Side-chain recognition between a minibinder and macrophage migration inhibitory factor

The starting design was a helical minibinder of 66 residues that lay with its second helix against macrophage migration inhibitory factor from the fish group Clupeocephala.

Target sequence: MPLFMVNTNVAKGKVPAALFSEATRDLARALERPESYITVHVVPDQMMTCGGKTDPVAQCKLYSAGQIGPEKNKEYSKLICGLLNKHLGISPERCFIIFTDLQGSNVGNNNTTLG

Starting binder sequence: GAEEIEALARTMTPEQREEYFGEYSFKADLFVQRASEGLSPSEREALKAEAEAKREEFKRRVLNAD

Computed backbone of the complex, before any changes:
Amino acid sequence: MPLFMVNTNVAKGKVPAALFSEATRDLARALERPESYITVHVVPDQMMTCGGKTDPVAQCKLYSAGQIGPEKNKEYSKLICGLLNKHLGISPERCFIIFTDLQGSNVGNNNTTLG
Amino acid sequence: GAEEIEALARTMTPEQREEYFGEYSFKADLFVQRASEGLSPSEREALKAEAEAKREEFKRRVLNAD
Repeated sequence: MPLFMVNTNVAKGKVPAALFSEATRDLARALERPESYITVHVVPDQMMTCGGKTDPVAQCKLYSAGQIGPEKNKEYSKLICGLLNKHLGISPERCFIIFTDLQGSNVGNNNTTLG
Repeated sequence: GAEEIEALARTMTPEQREEYFGEYSFKADLFVQRASEGLSPSEREALKAEAEAKREEFKRRVLNAD
């Protein structure tokens, strides 16, 4: 169920497969969810600027039903910024993350909802 | 009970234990969401604290079973 989305101007050819496996493992542990519940979705090659500059940037979203809150979000920010710096060369000050806590009733899956 | 949870965990690989805990944690969060409807702010905080304590105990028994 948790969804981690990355929109970036980094080229597709510079996105390593290891980003997906490491993000899945690390986010599953931090969110306290099975790895099998994690979706990692990277959208490369986007026309994006930050501060008017075309240097590497990421606009991210992390959706979860539970485990979203002010203290946990600080942990997720450090984790995600670290992953994107290591794998995509995006500096932490150019990595932005929107956190959204979901009600299970507002998430559809397997012909029903989670709530 | 608690001894049964630990006994089951001892039959699991580390990866299976993490999966088992992750499923428990997810179900617990959804339960708290539903059980919190209609509660006062203080009642919600009490419910969350109890659920967190139970989660940490389950985590300890499963991930650290010898």

At one end of that helix, binder Glu18 and Glu19 met the target at Arg29, Pro34 and Ser36. In the middle, binder Phe21, Ser25, Phe26 and Asp29 gathered around target Glu32 and Arg33, while Leu30 and Gln33 reached the target's C-terminal loops. The third helix presented Arg55, Glu56 and Lys59 to target Glu32.

All structures and binding effects described here were computed, not measured. Each design was compared with the parent sequence, meaning the best design up to that point.

1. Asp29Met replaced a second-helix carboxylate that formed a salt bridge with target Arg33 and a hydrogen bond with Gln67. Carrying it, the binder was predicted to be far weaker than the parent sequence. Methionine rested against target Ala65 and Gly66, but this nonpolar contact apparently could not repay the lost polar bonds.

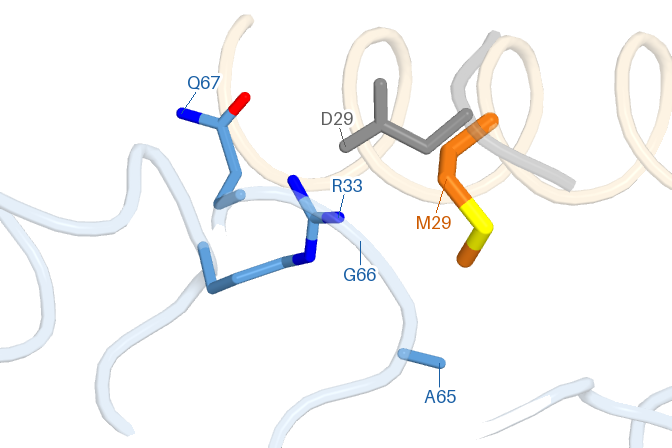
Asp29Met beside target Arg33, Ala65, Gly66 and Gln67, with the old side chain gray, the new one orange and target residues blue. Only one of the repeated predictions is pictured each time, with dashes for its possible hydrogen bonds; the discussion ignores those that don't recur across predictions.

2. Leu30Gln and Gln33Glu were combined. Binder Leu30 had touched target Leu114, while Gln33 lay against Gln103 and hydrogen-bonded to the backbone of Leu102 and Gly104. Benchmarked against the parent sequence, the variant ranked far lower for predicted binding. It could not be placed reliably on the target. Losing either a hydrophobic contact or an amide hydrogen-bond donor might have been responsible.

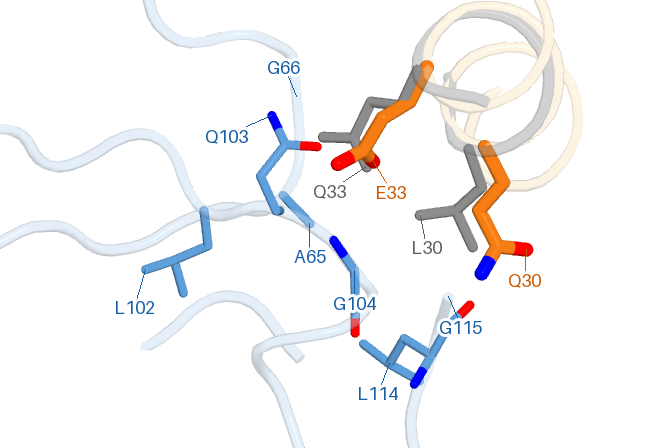
Leu30Gln and Gln33Glu, overlaid on the parent pose, near target Leu102, Gln103, Gly104 and Leu114.

3. Phe26Pro removed a ring nestled among target Arg33, Tyr37 and Leu114, and Asn64Gly altered a third-helix residue with no persistent target contact. The bottom line was much poorer predicted binding, with no dependable pose. Proline both shrinks the side chain and disrupts helices, making it the likelier cause, although the substitutions were not separated.

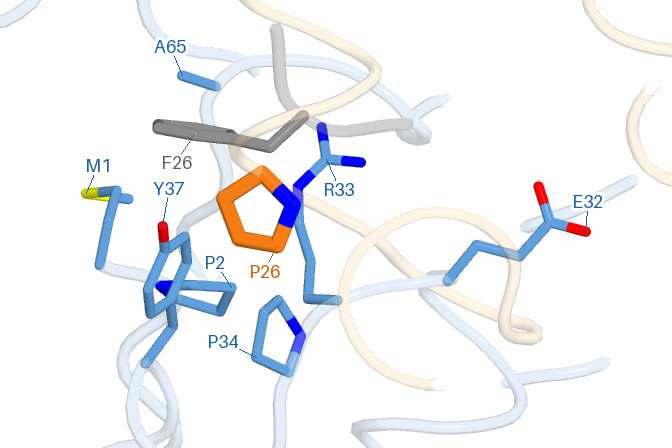
Phe26Pro, overlaid on the parent pose, near target Met1, Arg33 and Tyr37.

4. Phe21Val and Gln33Asn shortened two binder side chains, the first lying against target Glu32 and the second bonded to the Leu102 and Gly104 backbone. Together they strongly disfavored binding in the model. Valine kept no stable contact, asparagine only grazed target Gly66, Leu102 and Gln103, and binder Ser25 lost its hydrogen bonds. Insufficient reach at either position could have contributed.

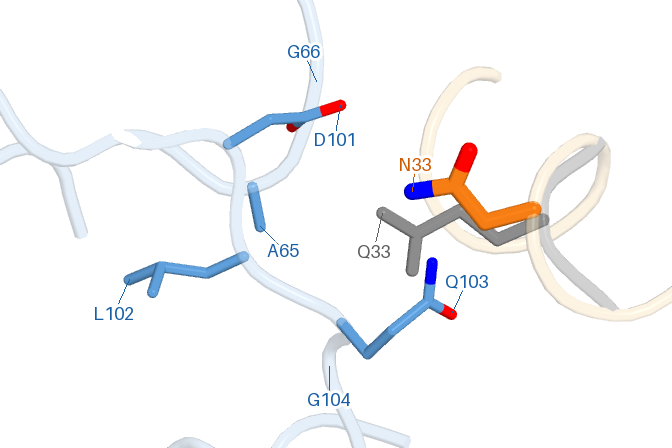
Gln33Asn near target Gly66, Leu102, Gln103 and Gly104.

5. Ser25Arg replaced a small mid-helix residue that touched target Glu32 and hydrogen-bonded to its backbone and to Arg33. With this substitution, the binder was expected to be weaker than the parent sequence. Arginine gained a salt bridge with target Glu32 and a hydrogen bond with Gln67, but came close to Arg33. Repulsion there, and the loss of serine's bonds, may have outweighed the gains.

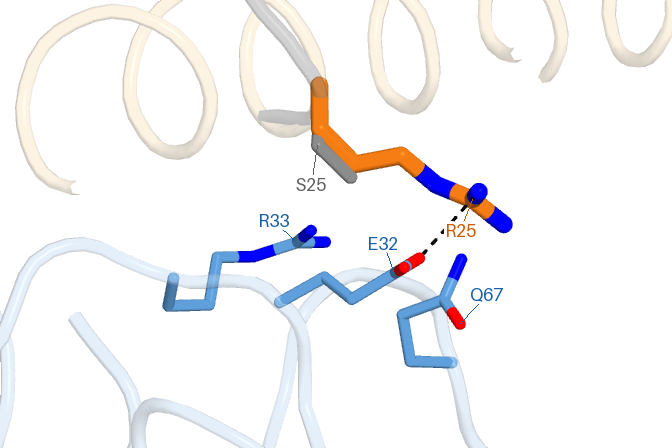
Ser25Arg among target Glu32, Arg33 and Gln67.

6. Phe26His put a smaller, more polar ring at the binder position that met target Arg33, Tyr37 and Leu114. The variant ranked far below the parent sequence for predicted binding, and its placement was uncertain. Aromaticity alone seemed insufficient, suggesting that the site needed phenylalanine's larger nonpolar surface.

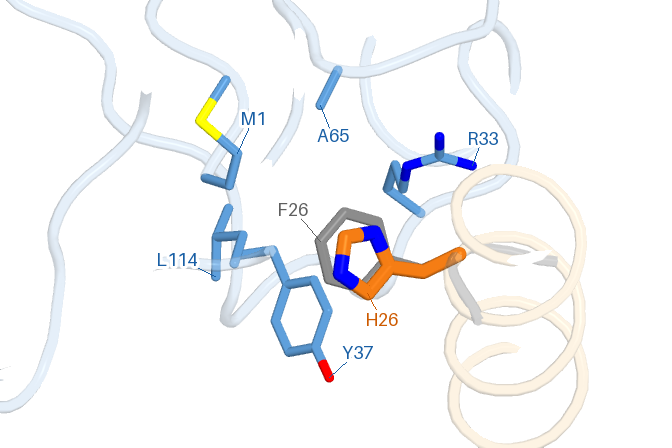
Phe26His, overlaid on the parent pose, near target Arg33, Tyr37 and Leu114.

7. Gly22Ile added a branched side chain where the second helix just brushed target Glu32, Arg33 and Pro34. The result was much poorer computed binding, and no reliable pose emerged. Glycine's faint contacts probably concealed its role: lacking a side chain, it let the helix approach the target closely.

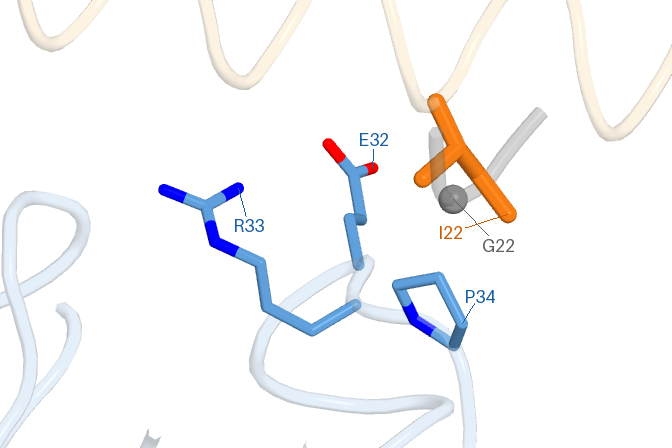
Gly22Ile beside target Glu32, Arg33 and Pro34.

8. Phe26Glu introduced a carboxylate in place of the ring that lay against target Arg33, Tyr37 and Leu114. This substitution was predicted to disfavor binding strongly, and it left the binder's position unresolved. Although glutamate might have paired with target Arg33, the result agreed with the histidine and proline designs in suggesting a need for hydrophobic bulk.

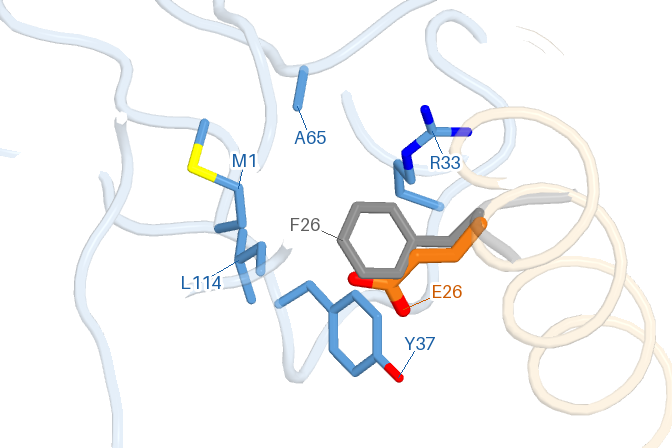
Phe26Glu, overlaid on the parent pose, near target Met1, Arg33, Tyr37 and Leu114.

9. Asp29Asn neutralized the binder's partner for target Arg33 and Gln67, while Gln33His replaced the amide bonded to the Leu102 and Gly104 backbone. Carrying both, the binder was modelled as far weaker than the parent sequence. Asparagine hydrogen-bonded to target Arg33 and touched Gly66. Histidine lay against Ala65 and Gln103 and bonded to Asp101 and the Leu102 backbone. These contacts apparently did not replace the salt bridge and the bonds to Gln67 and Gly104, though neither substitution could be singled out.

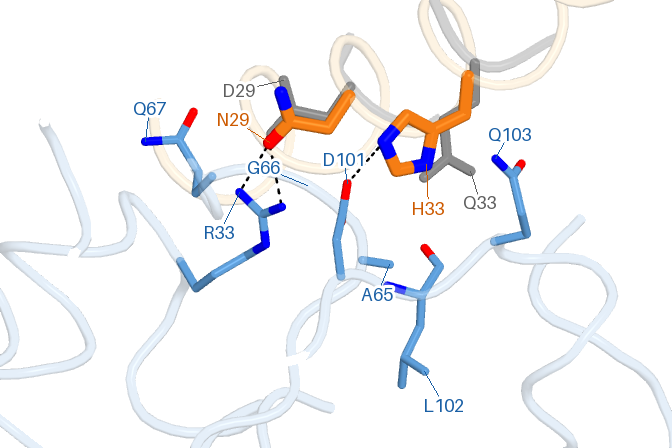
Asp29Asn and Gln33His near target Arg33, Gln67, Asp101, Leu102 and Gln103.

10. Ser25Lys replaced the serine bonded to target Glu32 and Arg33, and Glu37Lys reversed a binder loop charge that had no lasting target contact. Benchmarked against the parent sequence, the variant ranked higher for predicted binding, and it became the new parent. Lys25 lay against target Glu32 without a salt bridge, and Lys37 skimmed Gln103. Binder Asp29 now also pressed against target Arg33, while binder Glu56 and Lys59 lost, respectively, a repulsive approach and a salt bridge to Glu32. Unlike arginine, Lys25 showed no close approach to target Arg33, but the contacts did not clearly explain the gain, and neither lysine could be credited alone.

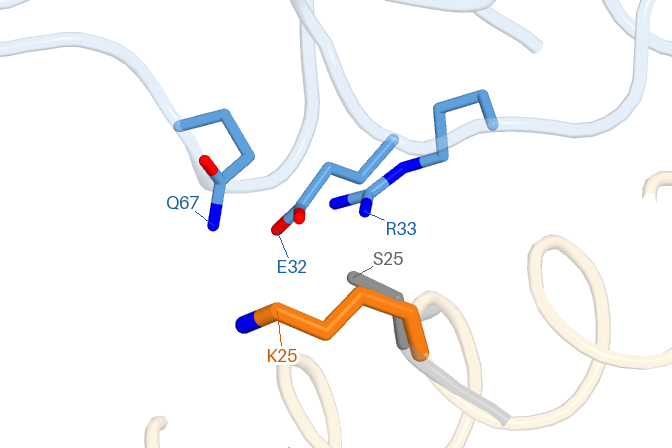
Ser25Lys beside target Glu32, Arg33 and Gln67.

11. Glu18Trp changed a second-helix residue that had paired with target Arg29 at the start but held no steady contact in the current parent. The bottom line was improved predicted binding, and the substitution was carried forward. Tryptophan spread across target Ala28, Arg29 and Glu32 and hydrogen-bonded to the Arg33 backbone. Binder Lys59 regained its salt bridge with Glu32, although binder Glu23 lost a contact with Pro34. The indole probably suited this patch by covering the nonpolar parts of charged side chains while also supplying a hydrogen-bond donor.

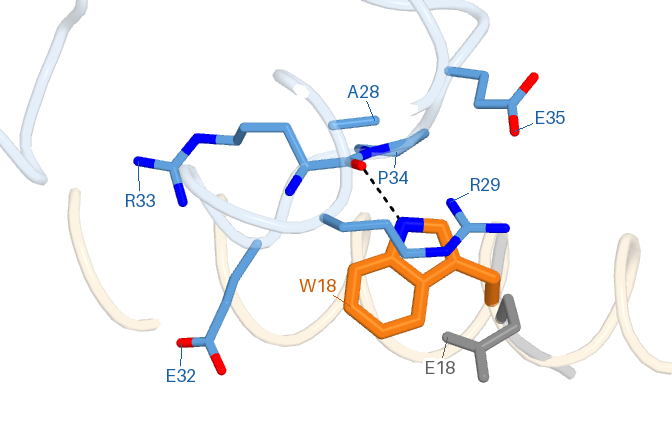
Glu18Trp near target Ala28, Arg29, Glu32 and Arg33.

12. Glu19Ile and Asp29Asn removed two binder carboxylates. Glu19 had touched target Pro34 and hydrogen-bonded to the Glu35 and Ser36 backbone and the Ser36 side chain, while Asp29 had held Arg33 and Gln67. In the model, the pair strongly disfavored binding and gave no trustworthy pose. Isoleucine cannot accept hydrogen bonds and asparagine cannot form a salt bridge, so either might have loosened the helix.

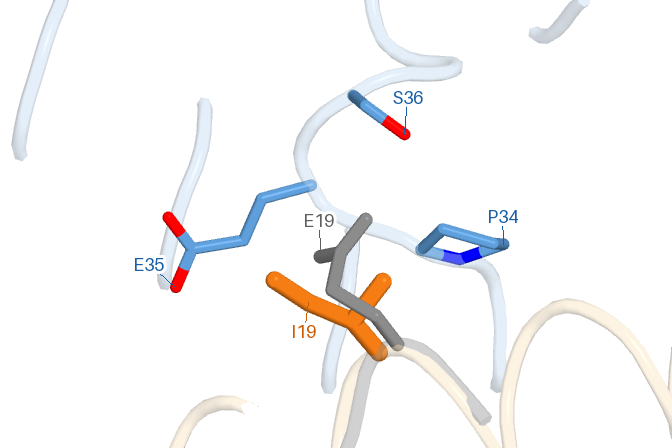
Glu19Ile, overlaid on the parent pose, near target Pro34, Glu35 and Ser36.

13. Lys25Asp reversed the charge of the binder side chain lying against target Glu32. Carrying it, the binder was expected to be far weaker than the parent sequence. Aspartate formed a salt bridge with target Arg33 but sat close to the negative Glu32, and binder Trp18 lost touch with Ala28. As with arginine here, pairing with one target charge seemed to come at the cost of repelling its neighbor.

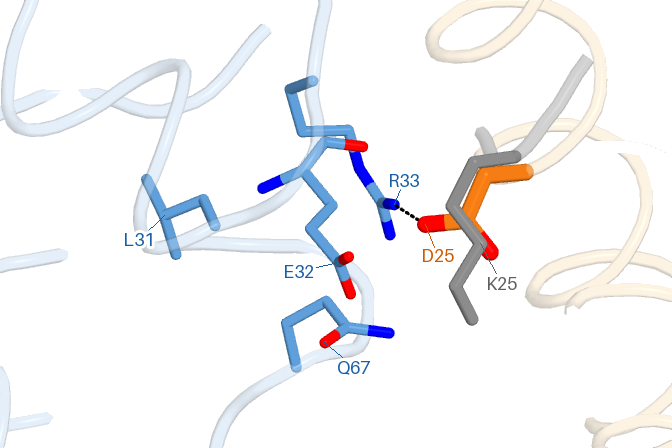
Lys25Asp near target Leu31, Glu32, Arg33 and Gln67.

14. Gly22Glu and Glu23Trp enlarged adjacent binder residues, the first in light contact with target Glu32, Arg33 and Pro34, the second with Pro34 and Tyr37. Against the parent sequence, the variant ranked far lower for predicted binding and could not be positioned with confidence. Crowding at position 22 would fit the isoleucine result, but the tryptophan may also have contributed.

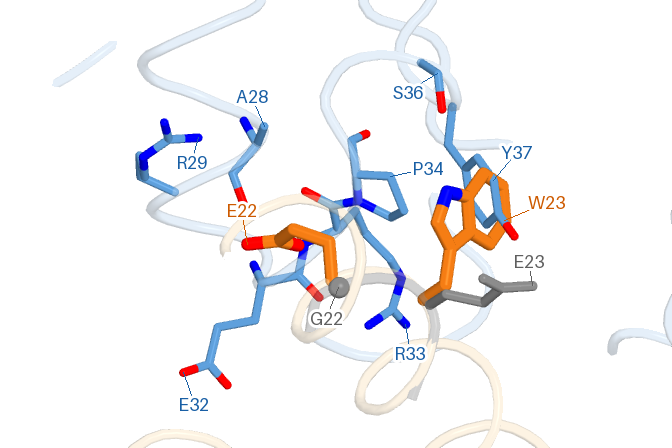
Gly22Glu and Glu23Trp, overlaid on the parent pose, near target Glu32, Arg33, Pro34 and Tyr37.

15. Glu19Gln neutralized the binder carboxylate that engaged target Pro34, Glu35 and Ser36, while Phe21His changed the ring resting on Glu32. The outcome was much poorer computed binding. Glutamine kept the Pro34 contact and the Ser36 side-chain bond but lost the backbone bonds, and histidine scarcely reached Glu32. A carboxylate is a better acceptor for backbone NH groups than an amide, though the reduced ring contact could equally have mattered.

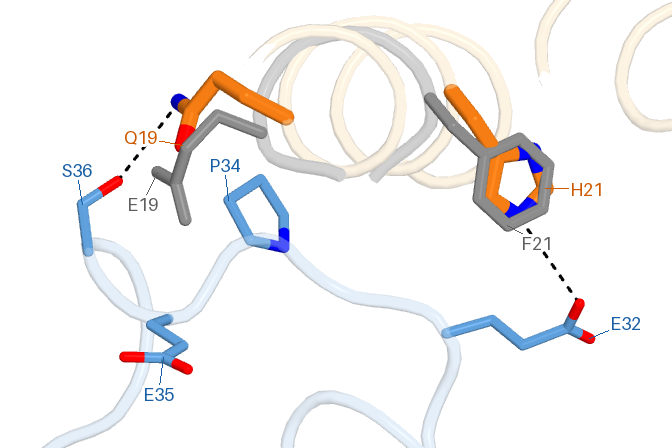
Glu19Gln and Phe21His near target Glu32, Pro34, Glu35 and Ser36.

16. Gly1Ser altered the binder's N-terminus, which made no sustained contact with the target. The substitution had an essentially neutral influence on predicted binding and was not retained. Serine likewise stayed clear of the target, which probably explained the indifference.

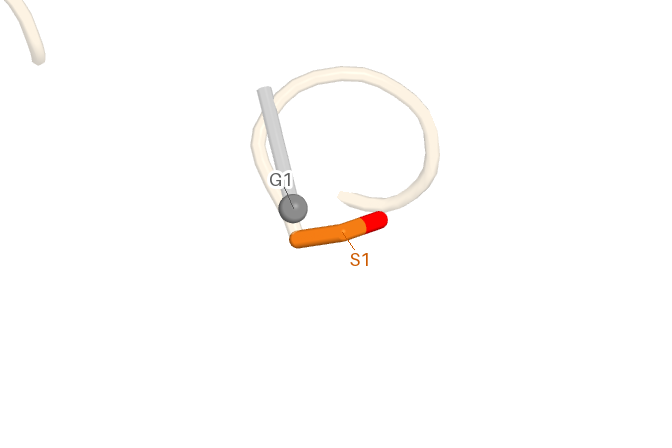
Gly1Ser, with no target residue close enough to be drawn.

The best design overall was design 11, carrying Glu18Trp, Ser25Lys and Glu37Lys. It was predicted to bind far better than the starting design, with a confidently modelled interface.

Final binder sequence: GAEEIEALARTMTPEQRWEYFGEYKFKADLFVQRASKGLSPSEREALKAEAEAKREEFKRRVLNAD

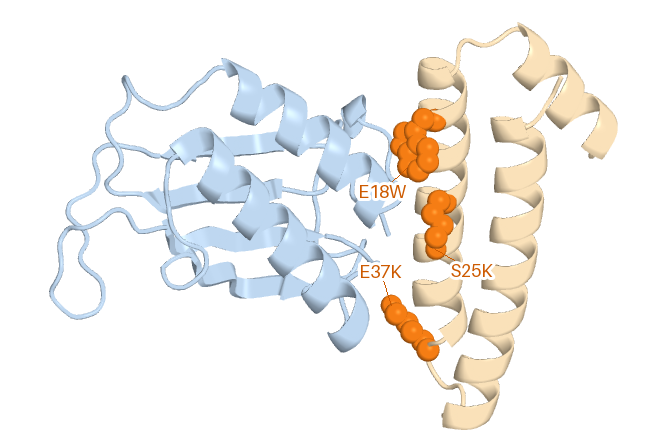
The final complex, with the target pale blue, the binder pale orange and side chains that differ from the start shown as orange spheres.

For this target, the predictions favored a helix fitted closely around the Glu32–Pro34 loop. On the binder, they favored tryptophan at position 18 to cover the target's Ala28–Arg29 patch, glycine at 22 to leave room, phenylalanine at 26 against target Met1, Arg33, Tyr37 and Leu114, and aspartate at 29 to hold Arg33 and Gln67. Lysines at 25 and 37 were favored as a pair, and binder Arg55 and Lys59 complemented target Glu32. On the less direct evidence of double substitutions, the predictions also supported keeping glutamate at 19 and glutamine at 33 for bonds to the target backbone, with phenylalanine at 21 and leucine at 30 for nonpolar contact. They argued against bulk at 22, polar residues at 26, loss of the charge at 29, and arginine or aspartate at 25, where a new salt bridge brought a like charge close as well.